The target is a bacterial nitrogen regulatory protein.

Target sequence: MPVTDLVTPHAVIPALKVVGKKQALQELAEKAAELTGQNERAVLEVLMQRERLGSTAVGNGIAIPHGKLPKLDKLFGLFARLGRPIDFEALDNQPVDLVFLLLAPEGAGADHLKALARVARLLREPAVAKKLRESEDAEALYAVLTAPAA

Starting binder: QSFRSLSAEERERDREEMERMVRALEELIRRFEEFEKENADPAEIERREDEVLRQFFRLMQEFSANQ

Predicted structure:
Amino acid sequence: MPVTDLVTPHAVIPALKVVGKKQALQELAEKAAELTGQNERAVLEVLMQRERLGSTAVGNGIAIPHGKLPKLDKLFGLFARLGRPIDFEALDNQPVDLVFLLLAPEGAGADHLKALARVARLLREPAVAKKLRESEDAEALYAVLTAPAA
Amino acid sequence: QSFRSLSAEERERDREEMERMVRALEELIRRFEEFEKENADPAEIERREDEVLRQFFRLMQEFSANQ
């Protein structure tokens, strides 16, 4: 279940340098706004609003921050590997080093849920997570994210 | 020792549990699609979508916390 329809080669950050969750969300919102043409403050606000309801960490060092934007016209994905793992308030107490930001249009409905499930399945696969952590650069990361299922 | 390596049997069991969780997420999506088709009110559809998203994260987080 590749995420090829969600992420482009430019939406991959191989070594995001941050020290905490808020800074990570700020940096991701800036990059997502650049790539989508969306207002950076609006992106950050939807991510922070979601995070306040409870951590978007899903365990095993993985987080999937997400939100809906009224002016977005299609689903958008942005992957970042963090230069160092950070506290993301994960229930398994594992610091996060793999982050997949997912933005959806309002009204995406089931498409939003399906995209999230695809991302979660991909990143929670141990072989995939291992390859992402071992990749040397953005091109290698993108190839792992978009590789056909074995 | 919470850091101990898992045996091959433990890894297979964990993988099977993860697959069951993924299938549960897919069933929630299918039921949401049924709700979506039955309802004309966009606000109710959006509220249900948000509820299903929260259920997704609870399932994934509880699985990881119980490892």

The structures and binding effects described here all come from computation, and none has been measured.

Round 1 puts phenylalanine in place of the binder's Ile29, which rests on target Leu113 and Lys114, and lysine in place of Ser64, which sits against target Asp92 and hydrogen-bonds to Arg124 and the Val58 backbone. Predicted binding deteriorates sharply from the starting design, our baseline. No reliable bound structure emerges, so explanations are guesses: the ring may be too bulky, or Arg124 may repel the lysine.

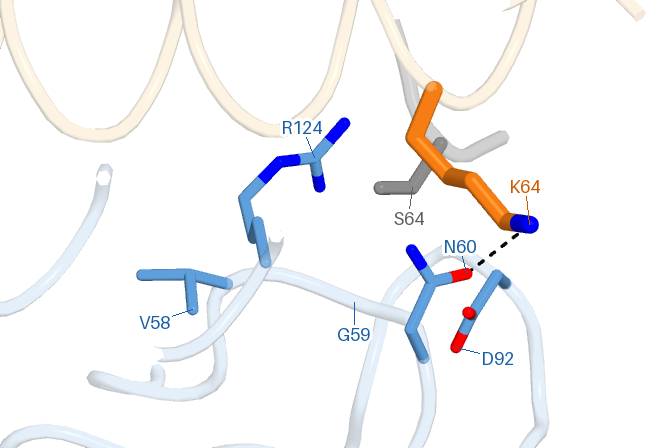
Lysine (orange) in place of Ser64 (gray), with target residues including Val58, Asp92 and Arg124 in blue. Throughout, dashed lines are the polar contacts of just the one model drawn; the text follows the consensus of the predictions, so the two can differ.

Round 2 tries aspartate in place of Glu26, which has no lasting contact with the target, and phenylalanine in place of Val52, which touches target Leu113. The pair is expected to weaken binding. The ring still meets Leu113, but farther along the second helix, binder Ser64 loses its hydrogen bonds and Phe63 leaves target Arg124. The extra bulk may shift how that helix sits.

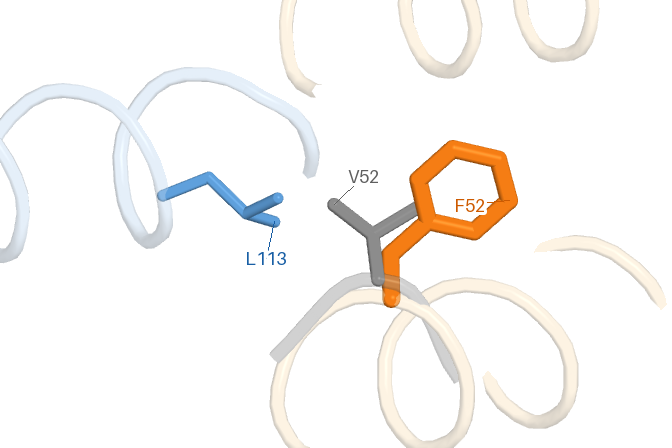
Phenylalanine in place of Val52, beside target Leu113.

Round 3 brings glutamine in place of Glu26, still without a target partner, and phenylalanine in place of Met60, which lies against target Val58 and Ala120. Together they impair modelled binding. Phe60 keeps those partners, but binder Phe56 trades target Leu113 for Ala120, and Gln61 loses its hydrogen bond to the target's Ala57 backbone. A rigid ring may fit here less easily than flexible methionine.

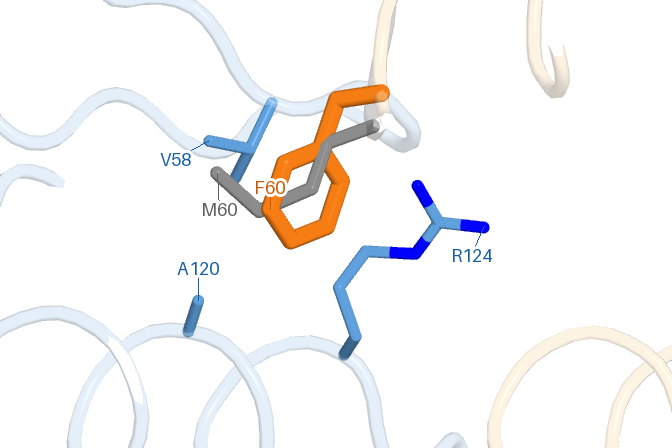
Phenylalanine in place of Met60, with target Val58, Ala120 and Arg124.

In round 4 we have alanine in place of Val52, next to target Leu113, and isoleucine in place of Gln61, which touches target Leu91 and hydrogen-bonds to the Ser55 and Ala57 backbone. Computed binding declines. Both hydrophobic contacts survive, but isoleucine cannot make the hydrogen bonds, and binder Phe56 slips off Leu113. Thinner packing around that leucine could be part of the cost.

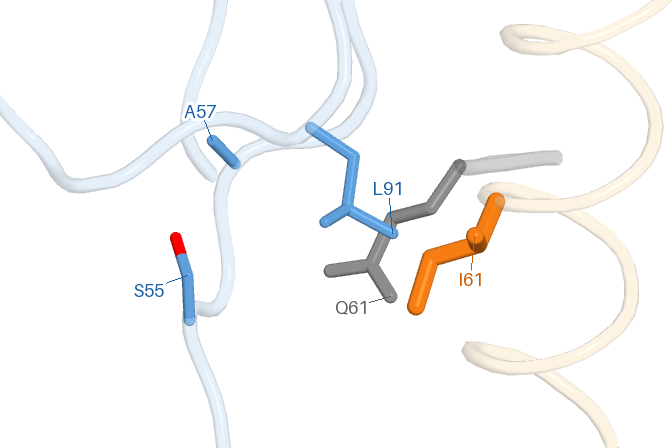
Isoleucine in place of Gln61, near target Ser55, Ala57 and Leu91.

Round 5 uses tyrosine in place of Val22, which leans on target Arg121, and valine in place of Gln61, the hydrogen-bond partner of the target's Ser55 and Ala57. Predicted binding is essentially unchanged, and the baseline stays. Tyr22 remains on Arg121, which gains a salt bridge to binder Glu19, while Val61 meets target Val58 and Leu91. So the glutamine's hydrogen bonds look dispensable, at least when other contacts compensate.

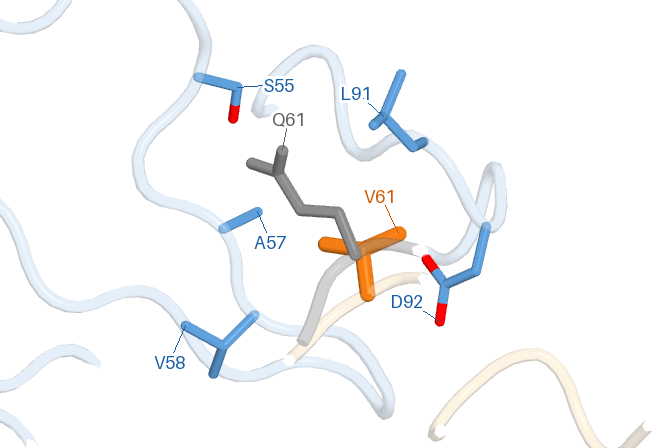
Valine in place of Gln61, with target Ser55, Ala57, Val58 and Leu91.

Round 6 has aspartate in place of Glu33, which touches target Ala110 and forms a salt bridge with Lys114, and leucine in place of Met60, against target Val58 and Ala120. The predicted result is weaker binding. Leu60 keeps both partners, and Asp33 keeps Ala110 but loses the salt bridge. Aspartate is one carbon shorter, so the right charge may simply lack the reach.

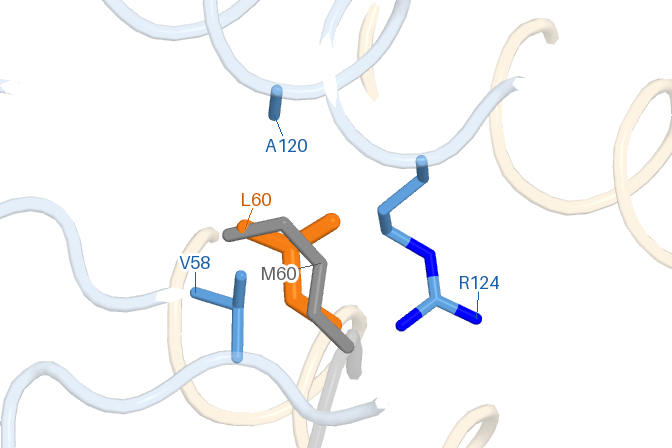
Leucine in place of Met60, alongside target Val58, Ala120 and Arg124.

Round 7 puts isoleucine in place of Met21, which grazes target Arg124, and methionine in place of Phe32, which covers target Gly109, Ala110 and Leu113. Modelled binding falls below the baseline. Ile21 makes no lasting contact, Met32 misses Gly109, and binder Phe56 loses Leu113. Glycine leaves a helix surface exposed, and a flat ring probably covers it better than a thin chain.

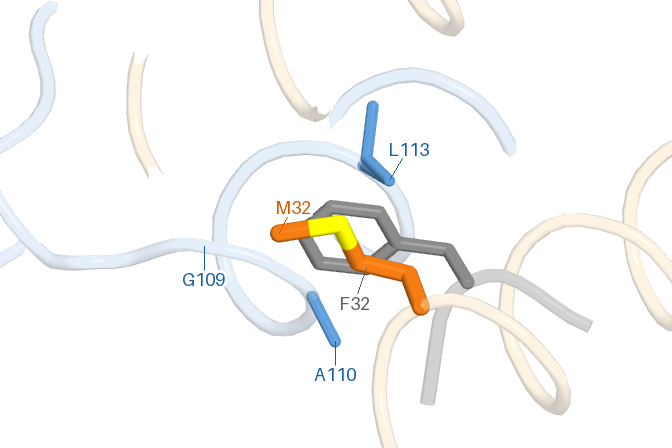
Methionine in place of Phe32, facing target Gly109, Ala110 and Leu113.

Round 8 tries lysine in place of Glu33 and arginine in place of Glu46. These glutamates pair with target Lys114 and Lys68 respectively, though Glu46 also lies near the target's negative Glu106. The changes are expected to weaken binding. Arg46 touches Glu106, but both salt bridges vanish and Lys33 sits near the like-charged Lys114. The target's lysines appear to favor acidic partners.

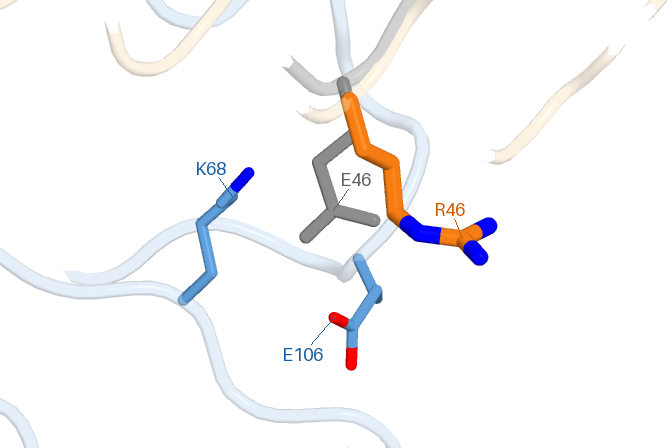
Arginine in place of Glu46, with target Lys68 and Glu106.

Round 9 introduces proline in place of Glu36, which brushes target Gly109 and Ala110, and threonine in place of Val52, on target Leu113. In the prediction, binding is severely impaired. Thr52 still touches Leu113, Pro36 makes no lasting contact, and binder Glu46 packs less closely with target Lys68. Those small differences hardly explain the drop, though proline may distort the first helix, and threonine adds a hydroxyl to a greasy spot.

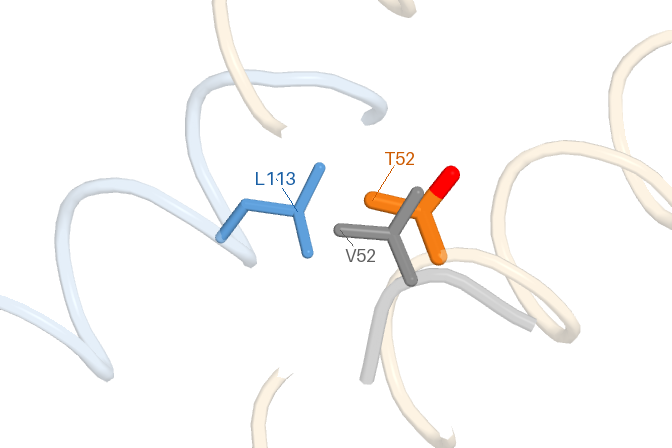
Threonine in place of Val52, next to target Leu113.

Round 10 combines tryptophan in place of Glu33, the neighbor of target Ala110 and Lys114, with glutamate in place of Phe63, which lies against target Arg124. Computed binding deteriorates greatly. Trp33 keeps Ala110 but cannot form the Lys114 salt bridge, and Glu63 only skims Arg124 without pairing with it. New hydrogen bonds from binder Met60 and Ser64 apparently fail to make up for the losses.

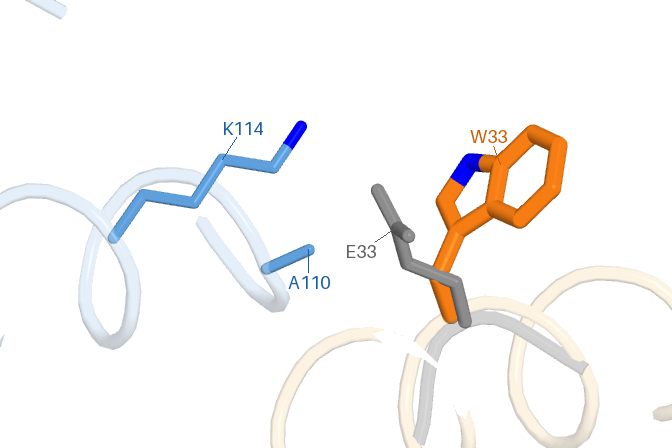
Tryptophan in place of Glu33, by target Ala110 and Lys114.

Round 11 puts tyrosine in place of Phe32, over target Gly109, Ala110 and Leu113, and glutamine in place of Glu49. That glutamate touches target Gly109 and Leu113, pairs with Lys68 and hydrogen-bonds to His112. Predicted binding is weakened. Tyr32 keeps the ring's contacts, while Gln49 hydrogen-bonds to Lys68 and the Gly109 backbone but gives up the salt bridge, the His112 bond and its packing. Losing charge and packing together may be the problem, though the tyrosine could also contribute.

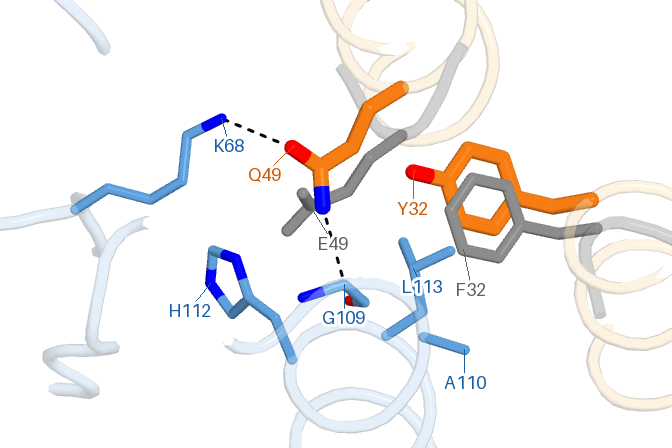
Glutamine in place of Glu49 and tyrosine in place of Phe32, with target Lys68, Gly109, Ala110, His112 and Leu113.

Round 12 has alanine in place of Ser64, which hydrogen-bonds to target Val58 and Arg124, and leucine in place of Ala65, which touches target Leu91. The predicted result is tighter binding, and both changes enter the baseline. Ala64 makes only light contact and binder Phe63 eases off Arg124, while Leu65 lies against both Leu91 and Asp92. Broader coverage of this target loop, perhaps helped by alanine's preference for helices, seems to outweigh the lost hydrogen bonds.

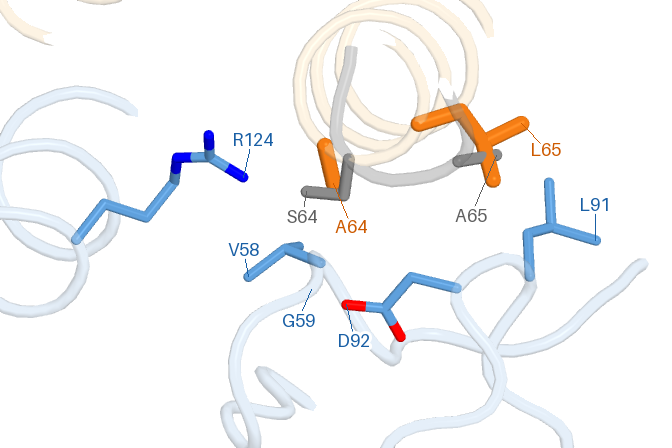
Alanine in place of Ser64 and leucine in place of Ala65, with target Val58, Leu91, Asp92 and Arg124.

Round 13 tries asparagine in place of Phe32, the ring on target Gly109, Ala110 and Leu113, and glutamate in place of Gln61, which bonds to the target backbone at Ser55 and Ala57. Modelled binding drops far below the new baseline. Asn32 just brushes Ala110, and Glu61 keeps only target Leu91. Uncovering the hydrophobic patch is a likely cost, as is putting a charge with no partner beside the target's loops.

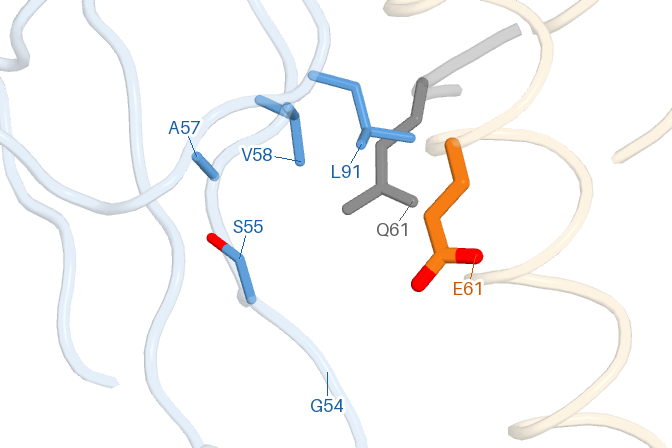
Glutamate in place of Gln61, near target Ser55, Ala57 and Leu91.

Round 14 brings tyrosine in place of Arg15, which has no regular target contact, and histidine in place of Glu49, which touches target Gly109, pairs with Lys68 and hydrogen-bonds to His112. The pair is expected to improve binding, and both are carried forward. Tyr15 grazes target Arg121. His49 hydrogen-bonds to Lys68 and the Gly109 backbone, as glutamine did, but also nestles against those residues, His112 and Leu113. Binder Glu46 gains a bond to the target's Gly107 backbone and is no longer close to Glu106. The ring's fit plausibly repays the lost salt bridge, although the two changes are not tested separately.

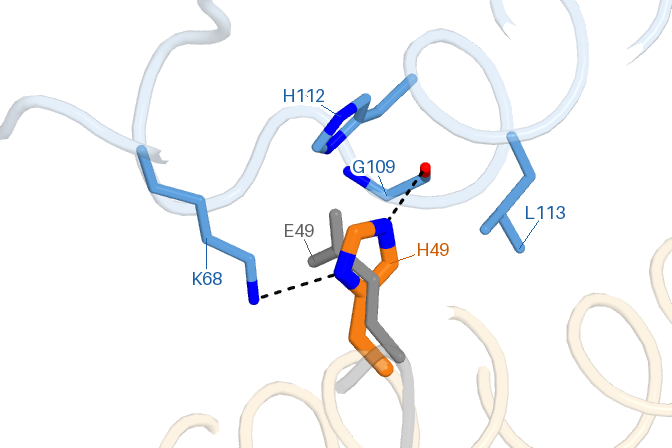
Histidine in place of Glu49, among target Lys68, Gly109, His112 and Leu113.

Round 15 uses isoleucine in place of Phe57, which contacts target Thr56, Val58, Ile64, His66 and Leu116, and tyrosine in place of Phe63, now only skimming target Arg124. Predicted binding is about the same, so neither is kept. Ile57 retains just Val58 and His66, Tyr63 stays peripheral, and binder Met60 gains target Ala120. The contacts do not readily explain why losing so much packing costs so little.

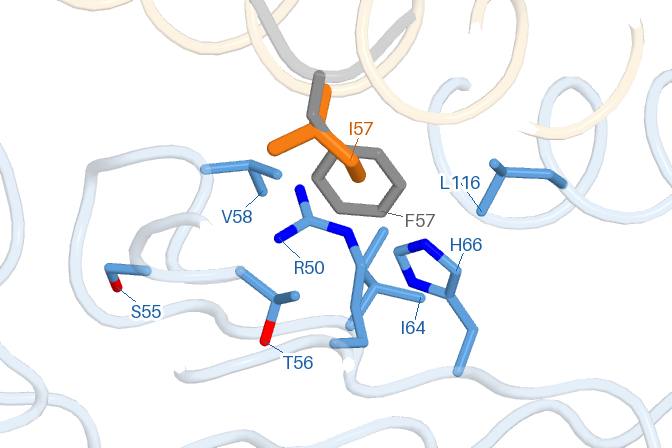
Isoleucine in place of Phe57, with target Thr56, Val58, Ile64, His66 and Leu116.

Round 16 puts glutamate in place of Arg4, in a binder loop with no stable target contact, and isoleucine in place of Arg54, which lightly touches the target's Leu53. Computed binding remains comparable, and the baseline stands. Glu4 finds no partner, while Ile54 settles against target Arg50 and Leu53. Extra packing here seems to add little, perhaps because it lies at the rim of the interface.

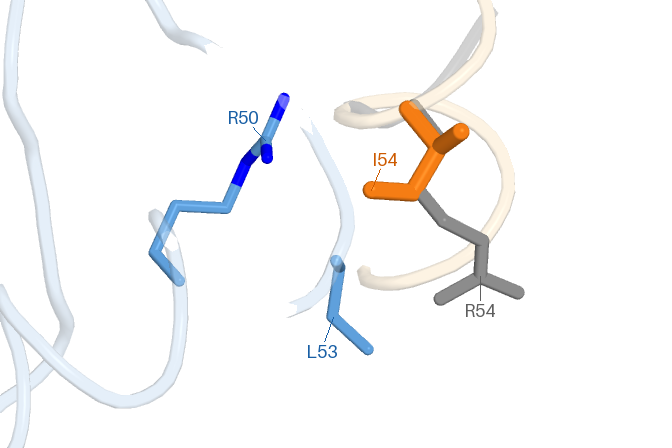
Isoleucine in place of Arg54, beside target Arg50 and Leu53.

Round 17 has valine in place of Phe32, over target Gly109, Ala110 and Leu113, and alanine in place of Leu65, against target Leu91 and Asp92. Predicted binding is greatly weakened. Val32 loses hold of the target, Ala65 only grazes Leu91, and binder His49 and Glu46 lose their hydrogen bonds to target Lys68 and Gly107. Shrinking both side chains probably loosens the interface at both ends.

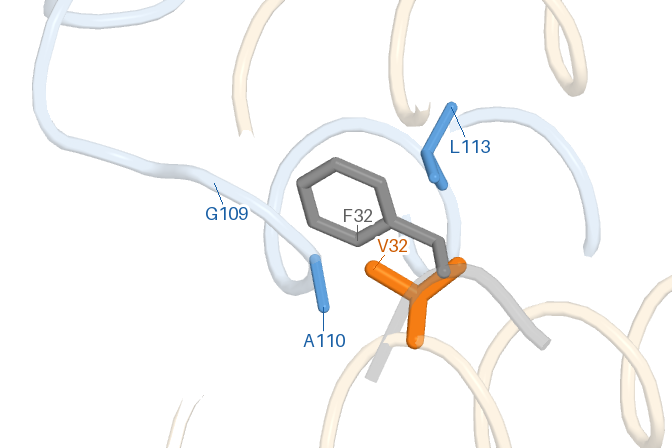
Valine in place of Phe32, opposite target Gly109, Ala110 and Leu113.

The best design overall is the one from round 14, carrying Tyr15, His49, Ala64 and Leu65. Its interface is confidently modelled, and it is predicted to bind better than the start.

Final binder: QSFRSLSAEERERDYEEMERMVRALEELIRRFEEFEKENADPAEIERRHDEVLRQFFRLMQEFALNQ

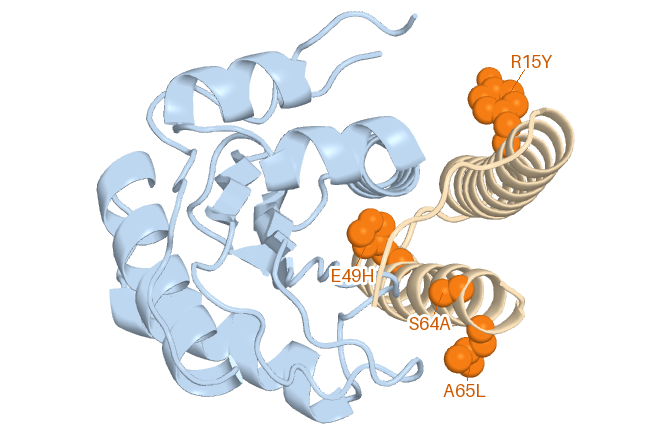
The final complex, with the target pale blue, the binder pale orange and the changed side chains as orange spheres.

So what does this target want? Since the changes come in pairs, preferences at single positions are inferences. The predictions favor hydrophobic cover for the target helix from Gly109 to Ala117, centered on Leu113 and supplied by binder Ile29, Phe32, Val52, Leu53 and Phe56. Every round that replaces Phe32 or Val52 fares worse, especially when position 32 becomes small. Toward target Val58, the predictions favor methionine at binder position 60, while 57 and 61 can accept branched hydrophobic side chains in the combinations tried. Beyond them, a small residue at 64 and leucine at 65 suit the target's Leu91 and Asp92 loop.

Around that core, the models favor acids facing the target's positive residues: binder Glu33 for Lys114, Glu46 and Asp50 for Lys68, and Glu19 for Arg121. At binder position 49, they favor histidine, which both packs and hydrogen-bonds. They argue against shortening Glu33 or removing its charge, reversing the charge at 46, putting glutamate at 61 or 63, adding bulk at 29 and 64 together, and placing proline at 36.